The starting design is a 63-residue minibinder that lays its β-strands against a Glyoxalase/Bleomycin resistance protein/Dioxygenase superfamily protein from Alphaproteobacteria.

Target sequence: MAPAAGYPTLRVARPANDLAALHRFYCDGAGFSELTSFDHNGYQGLILGIPEAKWHLELLREEGVRAPRCNSDEHLLVLYMPEDQLWQTAIDRMQHHGYKPVRSHNPYWDDVGMTFEDPEGYRIVFQRRAWTL

Starting binder sequence: MIEISYMGEIKYGKTTIYIFAIKYTDDDGDIYYFIVYAFFRDKKLKRILVYENGKLVYKIKFN

This is the structural model for those sequences.
């Protein structure tokens, strides 16, 4: 990674209505860190994730606009967490903050994972396995 | 009681960020969750960031 190369950073961007509720779900519950936030020209946003990771989630509220609830149970963020203690801590943390798992649309995600739905209908999966090619 | 879990590391160039999850249970039984990011460059600790429920609550820089 010296001067030669870098991989792109992935942003997942979603419309949002209630940034405070979503902040609680993804930060209090799922353990994401607020990397930055902004309030500019009628747009309010949260950027959530892990410092310097090659991914983050943007939640964007547009003033005067109602964001639609997610229209599919299949829109997933999936976190692969192969370490049993970390996976269990993530699940316990979600439930400690009052979030209950939901049955996943694809039962594959229920075998070694748990699915949670945010206040606006989007889902996150904590998958207790490694992913490799 | 303090429970510490190593979440892993992020490496790029000469920088390594070690990530720890902390669960603190106080004497009243209240539970607090922290994520700690420890930044090393050239094997020297340069910065610690501590997040509580997604908010940065401590930032410590080292010379």
């Amino acid at each position: 990674m010296a001067p030669a190369a870098g991989y792109p950073t992935l942003r997942v961007a979603r419309p949002a209505n209630d940034l405070a509720a979503l902040h609680r779900f993804y930060c209090d519950g799922a353990g994401f860190s607020e990397l930055t936030s902004f309030d500019h020209n009628g747009y309010q946003g949260l950027i959530l994730g892990i410092p310097e990771a090659k991914w983050h989630l943007e939640l964007l509220r547009e003033e005067g606009v109602r964001a639609p609830r997610c229209n599919s149970d299949e829109h997933l963020l999936v976190l692969y967490m192969p370490e049993d203690q970390l996976w269990q801590t993530a699940i316990d943390r979600m439930q400690h903050h009052g979030y209950k798992p939901v049955r996943s649309h694809n039962p594959y995600w229920d075998d070694v994972g748990m699915t949670f739905e945010d206040p606006e209908g989007y889902r996150i999966v904590f998958q207790r396995r490694a992913w490799t090619l | 009681m303090i429970e510490i879990s190593y979440m892993g590391e992020i490496k790029y160039g000469k920088t390594t960020i070690y990530i720890f999850a902390i669960k603190y249970t106080d004497d009243d039984g209240d539970i607090y969750y922290f994520i700690v990011y420890a930044f090393f460059r050239d094997k020297k600790l340069k910065r610690i960031l501590v997040y509580e429920n997604g908010k940065l609550v401590y930032k410590i820089k080292f010379n």

Every structure and binding outcome here comes from prediction, not measurement.

On the binder's first strand, S5 hydrogen-bonds to target Q85, M7 rests on target L86 and I10 meets target A53. Binder Y12 and second-strand I17 both lie against target E52. On the third strand, I31 and Y33 cover the target helix carrying R93, H96 and H97, while Y37 reaches target S33, I50 and P51. Binder Y51, on the fourth strand, also meets target S33. In the following loop, N53 touches target D28 and G54 forms a backbone hydrogen bond with target E34. Fifth-strand K55 leans on target H23.

## Mutant 1

M7→L puts a branched side chain in place of the methionine resting on target L86. Computed binding goes down relative to the start, and the binder cannot be placed with confidence. Leucine may lack the reach or flexibility that methionine offers here.

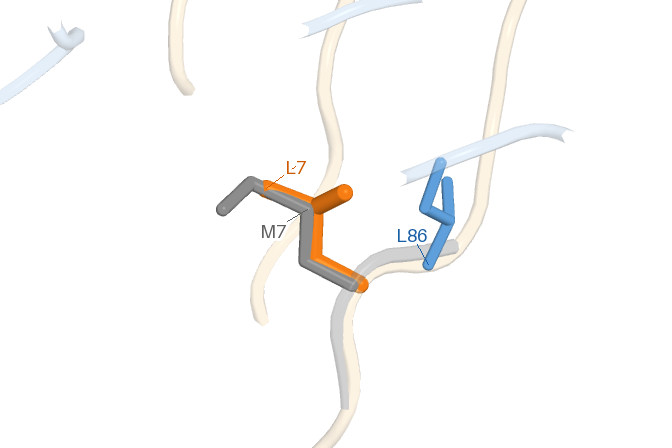
M7→L beside target L86, with the old side chain gray, the new one orange and target residues blue. Only one of the repeated predictions is pictured each time, with dashes for its possible hydrogen bonds; the text counts only contacts that most of the models share.

## Mutant 2

Y12→S/Y58→F shrinks the tyrosine lying against target E52 and alters a fifth-strand residue with no lasting target contact. The result is a predicted gain, and this becomes the running best.

S12 now hydrogen-bonds to target E52, F58 stays out of steady contact, and binder S5 loses its bond to target Q85. A small hydroxyl partner for the glutamate is the likelier cause, though the edits are not separated.

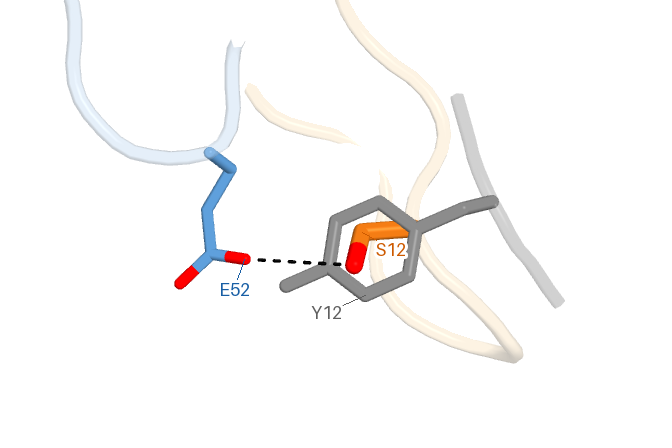
Y12→S next to target E52.

## Mutant 3

Y51→W enlarges the fourth-strand ring that sits against target S33. The modelled interaction gets much weaker than in the running best. No reliable arrangement emerges, so crowding by the bulkier indole is only a possible explanation.

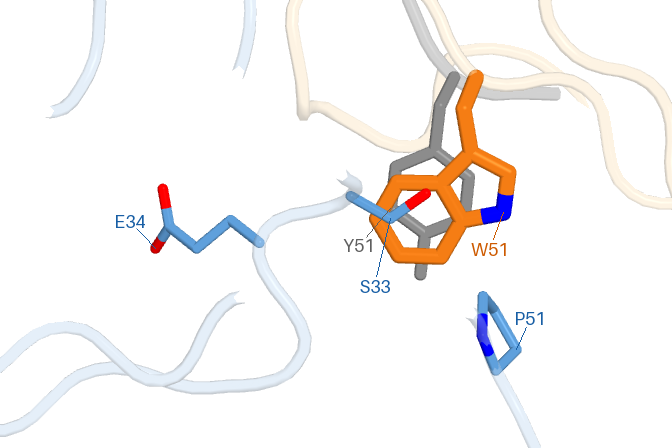
Y51→W with target S33, E34 and P51.

## Mutant 4

Y33→F/I35→V/N53→W removes the hydroxyl from the ring on target R93, H96 and H97, shortens a third-strand residue grazing target G31 and R93, and enlarges the loop residue at target D28. A large predicted loss follows. The binder's placement is uncertain, and the loss cannot be assigned to any one edit.

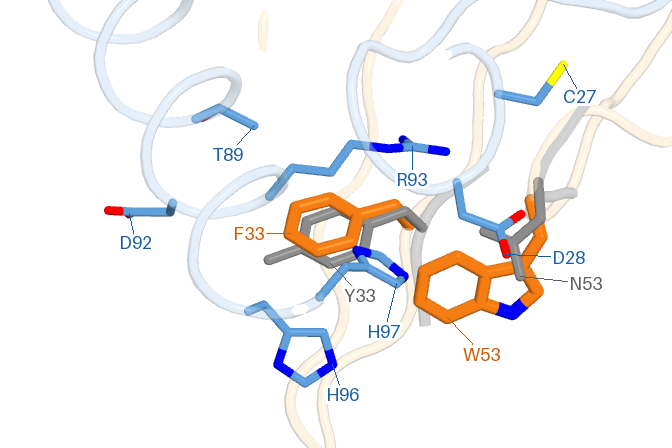
N53→W and Y33→F among target residues including D28, R93, H96 and H97.

## Mutant 5

S5→F replaces a serine that, in the running best, only brushes target Q85, L86 and T89. Computed binding goes up, and the edit is carried forward. The phenyl ring settles against all of these residues, probably covering nonpolar parts of the helix that serine is too small to bury.

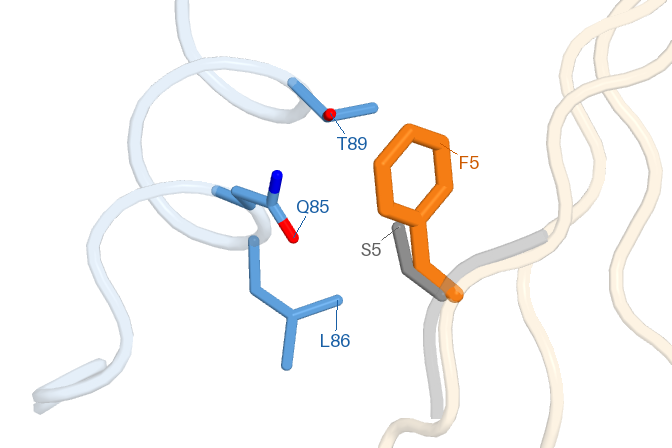
S5→F beside target Q85, L86 and T89.

## Mutant 6

Y6→F/I31→V/Y37→V changes a first-strand tyrosine skimming target L86, the isoleucine on target H96, and the tyrosine that hydrogen-bonds to target S33 while covering I50 and P51. The predicted loss is large, and there is no dependable pose to inspect. Valine has neither the reach nor the hydroxyl of Y37, a plausible cause, but the other edits may contribute.

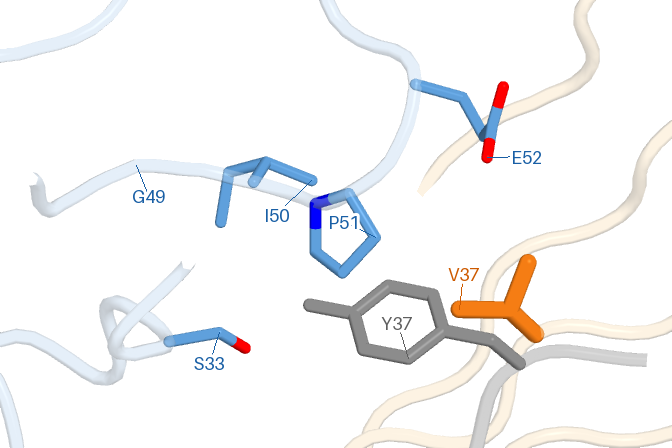
Y37→V with target S33 and the loop from G49 to E52.

## Mutant 7

Y37→F/N53→K takes away the hydroxyl bonded to target S33 and puts a positive charge at the position touching target D28. Computed binding goes down sharply.

F37 keeps target I50 and P51 but leaves S33, and K53 touches target D28 without forming a salt bridge. Binder Y51 gains target P51, while binder K55 loses target H23. The missing hydrogen bond is a reasonable suspect, although this pair alone cannot establish that.

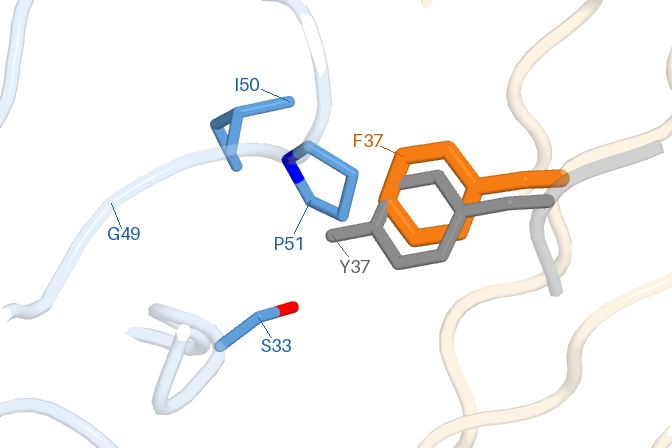
Y37→F near target S33, G49, I50 and P51.

## Mutant 8

F5→G/I10→L removes the ring on target Q85, L86 and T89 and reshapes the side chain now against target E52 and A53. The modelled interaction becomes far weaker. G5 makes only glancing contact with target L86, and L10 retains just target A53. Both sites lose packing, and glycine may also loosen the strand.

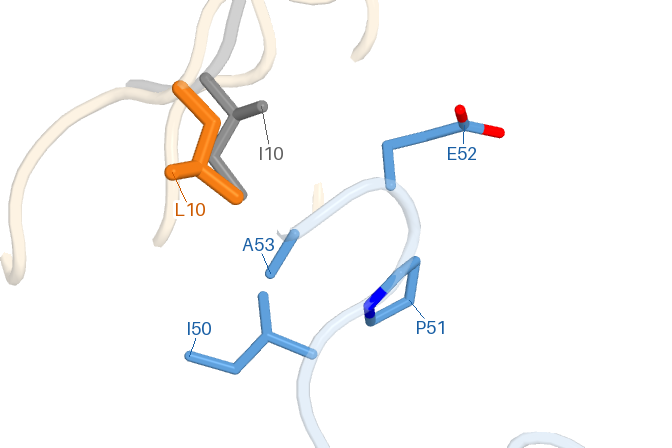
I10→L beside target I50, P51, E52 and A53.

## Mutant 9

I35→Y/Y51→R/K55→N enlarges the residue grazing target G31 and R93, replaces a ring on target S33, and shortens the lysine that touches target H23 and by now forms a salt bridge with target E34. This brings a large predicted loss, with no trustworthy placement. Asparagine cannot keep the salt bridge, though crowding or the new arginine could matter as much.

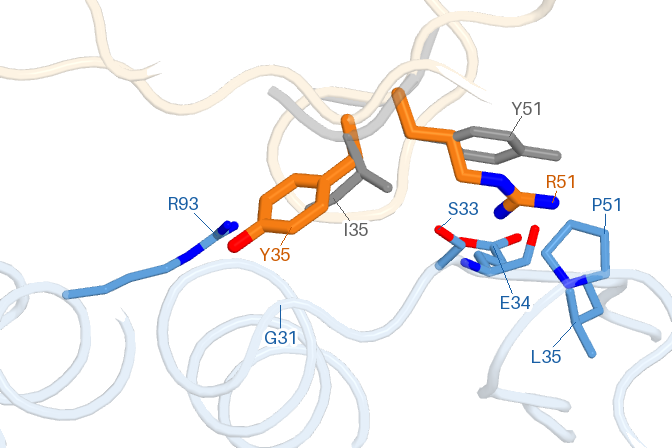
Y51→R and I35→Y laid onto the earlier design's pose, near target G31, S33, E34 and R93.

## Mutant 10

Y33→F/Y37→E/N53→W alters the ring on target R93, H96 and H97, puts an acid at the position facing target S33, I50 and P51, and adds bulk at target D28. Computed binding falls far below that of the running best. The pose is unresolved, so contacts give no explanation, but a charge beside the nonpolar I50 and P51 could be costly.

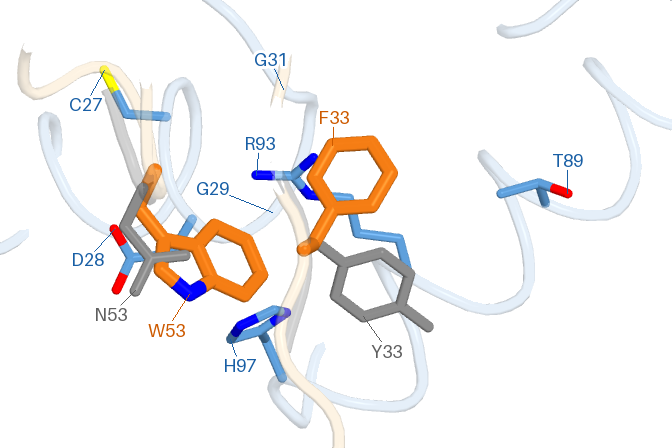
Y33→F and N53→W overlaid on the earlier design's pose, with target residues including D28, R93 and H97.

## Mutant 11

I10→N/I31→K/N53→Y swaps polar residues for the isoleucines on target E52 and A53 and on target H96, and brings a ring to target D28. The modelled interaction weakens greatly, and the binder finds no well-defined position. Loss of nonpolar packing may be responsible, but the edits cannot be disentangled.

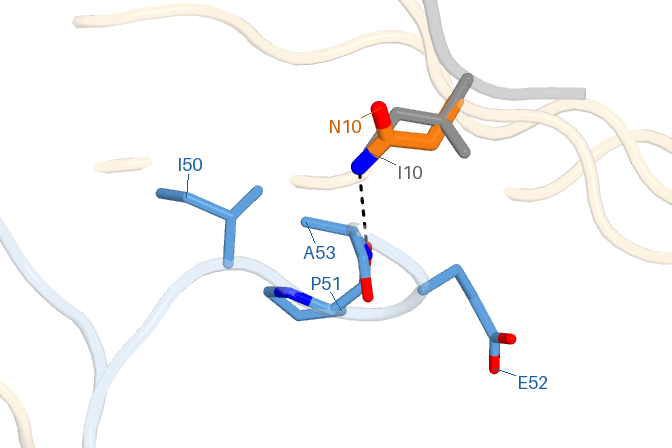
I10→N with the target loop from I50 to A53.

## Mutant 12

F5→Y/Y51→H adds a hydroxyl to the ring on target Q85, L86 and T89 and puts a smaller ring at target S33. The outcome is a predicted loss.

H51 hydrogen-bonds to target S33, but Y5 gives up target T89 and binder Y37 loses target I50. The new bond apparently does not repay the lost packing.

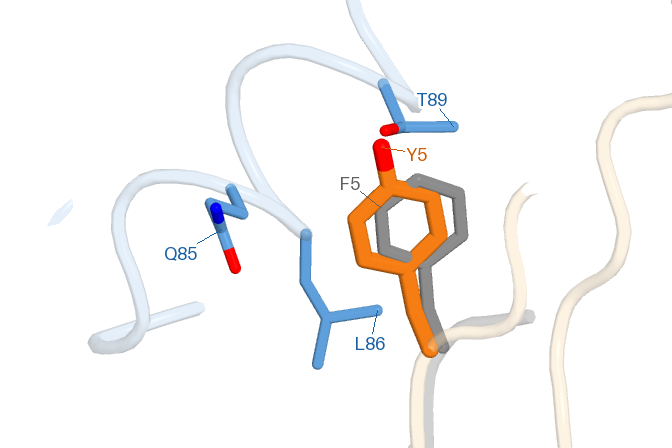
F5→Y alongside target Q85, L86 and T89.

## Mutant 13

I35→N puts an amide in place of the isoleucine lightly touching target G31 and R93. Computed binding is essentially unchanged, and the running best keeps I35. N35 grazes the same residues plus target S33, which suggests that the position is too loosely engaged at this stage for polarity to matter much.

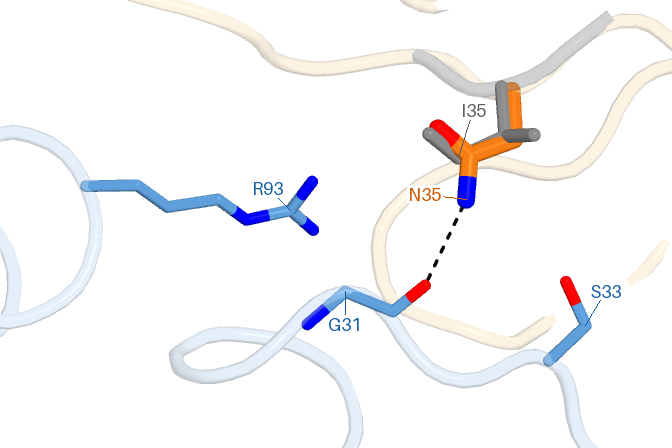
I35→N near target G31, S33 and R93.

## Mutant 14

Y33→W widens the ring lying across target R93, H96 and H97. The modelled interaction gets weaker. W33 meets target T89 and R93 but leaves the histidines, so tyrosine seems the better fit for this end of the helix.

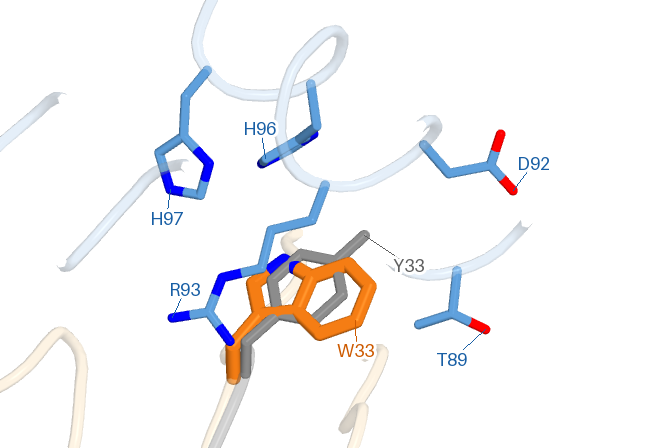
Y33→W with target T89, D92, R93, H96 and H97.

## Mutant 15

Y37→F, this time alone, removes the hydroxyl from the residue that bonds to target S33 and covers I50 and P51. Computed binding drops steeply.

F37 stays on target I50 and P51 but loses S33. Binder Y51 picks up target P51, and binder F5 slips off target L86. This edit is enough for a large predicted loss without N53→K, and the hydrogen bond probably helps position the whole sheet.

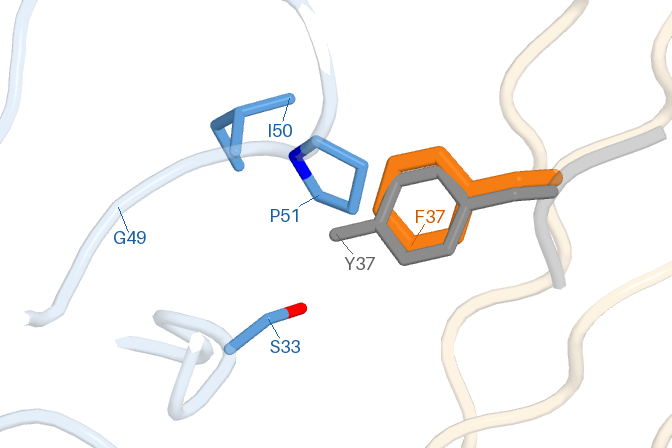
Y37→F beside target S33, G49, I50 and P51.

## Mutant 16

I17→Y brings an aromatic ring to the second-strand position against target E52. A predicted loss results. Y17 still meets E52, but binder Y37 loses its packing against target S33, hinting that the extra bulk disturbs the neighbouring site.

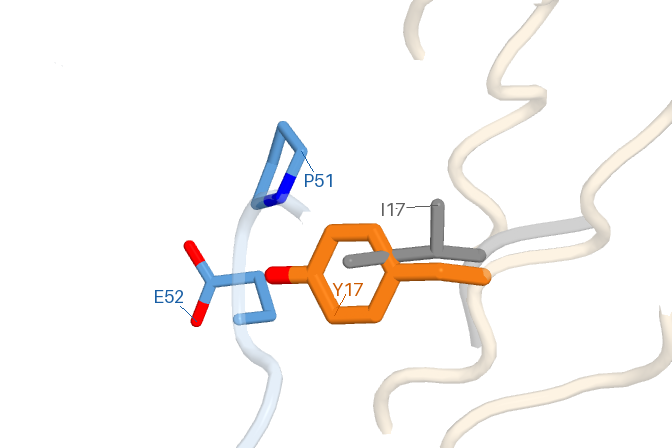
I17→Y next to target P51 and E52.

## Mutant 17

Y6→I/Y33→W changes the tyrosine skimming target L86 and the one on target R93, H96 and H97. The modelled interaction is much weaker.

I6 remains marginal, W33 again trades the target histidines for T89, and binder F5 loses target L86. The loss exceeds that from Y33→W alone, so Y6→I appears to add a cost, perhaps by shifting the first strand.

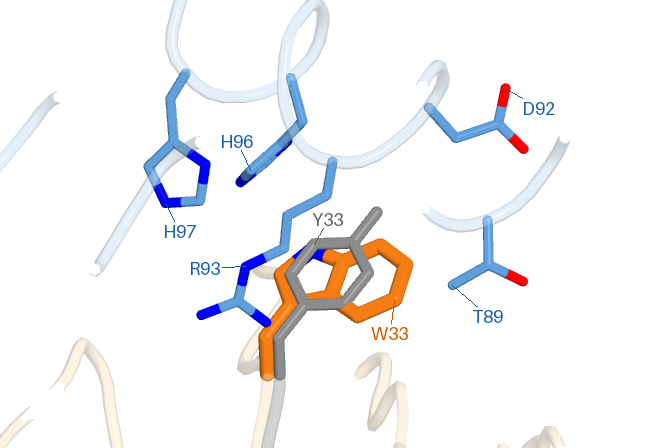
Y33→W against target T89, D92, R93, H96 and H97.

## Mutant 18

I17→V/A21→L/Y24→E trims the residue on target E52 and changes two other second-strand residues, neither in persistent contact with the target. Computed binding goes up, and all three edits join the running best.

V17 keeps target E52, L21 reaches target T89, and E24 makes no lasting contact. Binder I10, I35 and F39 gain packing with target I50, G31 and P51 respectively, while binder Y33 loses target H96. The sheet may be seating more closely, but no single edit can take the credit.

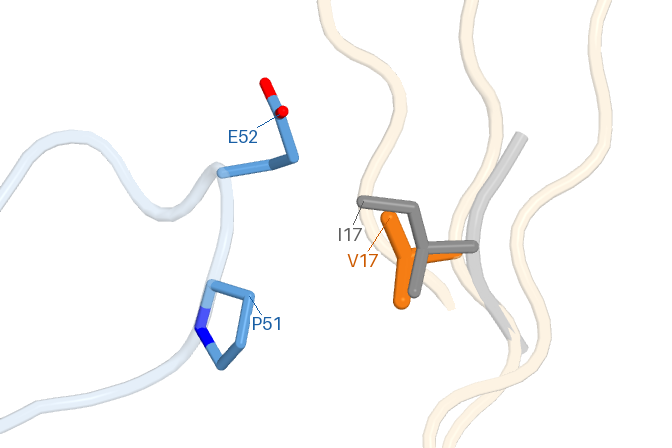
I17→V beside target P51 and E52.

## The final design

The best design overall is mutant 18, which carries S5→F/Y12→S/I17→V/A21→L/Y24→E/Y58→F. Its computed binding is far better than that of the start, and its interface is predicted with confidence.

Final binder sequence: MIEIFYMGEIKSGKTTVYIFLIKETDDDGDIYYFIVYAFFRDKKLKRILVYENGKLVFKIKFN

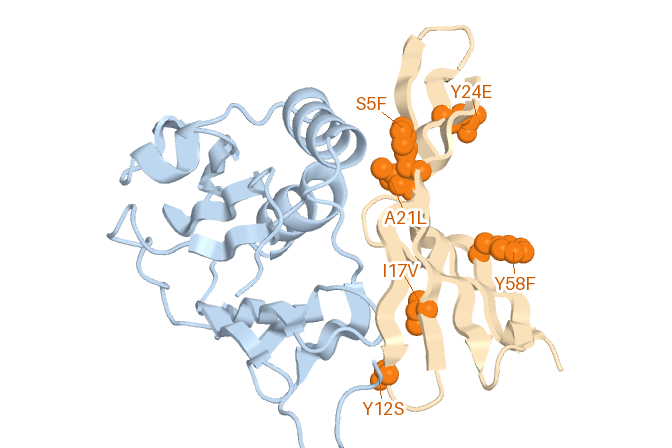
The final complex, with the target pale blue, the binder pale orange and side chains that differ from the start as orange spheres.

## What this target wants

The predictions most clearly favor tyrosine at binder position 37, with its ring on target I50 and P51 and its hydroxyl bonded to target S33. Along the target helix from Q85 to H97, they favor phenylalanine over serine at binder position 5 and tyrosine over tryptophan at 33. Binder L21 and I31 add nonpolar contact there, though neither is tested alone.

Around target E52 and A53, the favored design uses compact side chains: a hydrogen-bonding serine at binder position 12 and aliphatic residues at 10 and 17. It also retains binder Y51 on target S33, N53 at target D28, and the G54 backbone bond and K55 salt bridge to target E34. The evidence for N53 and K55 comes only from combined edits, and G54 is never varied. Binder position 35 tolerates asparagine while loosely engaged, which may not hold in the final design.

The predictions argue against removing the hydroxyl of binder Y37, putting larger rings at 33 or 51 or tyrosine at 17, and exchanging M7 for leucine. Added bulk is favored where a small residue leaves target surface uncovered, as at position 5, and tends to be disfavored where a side chain already fits.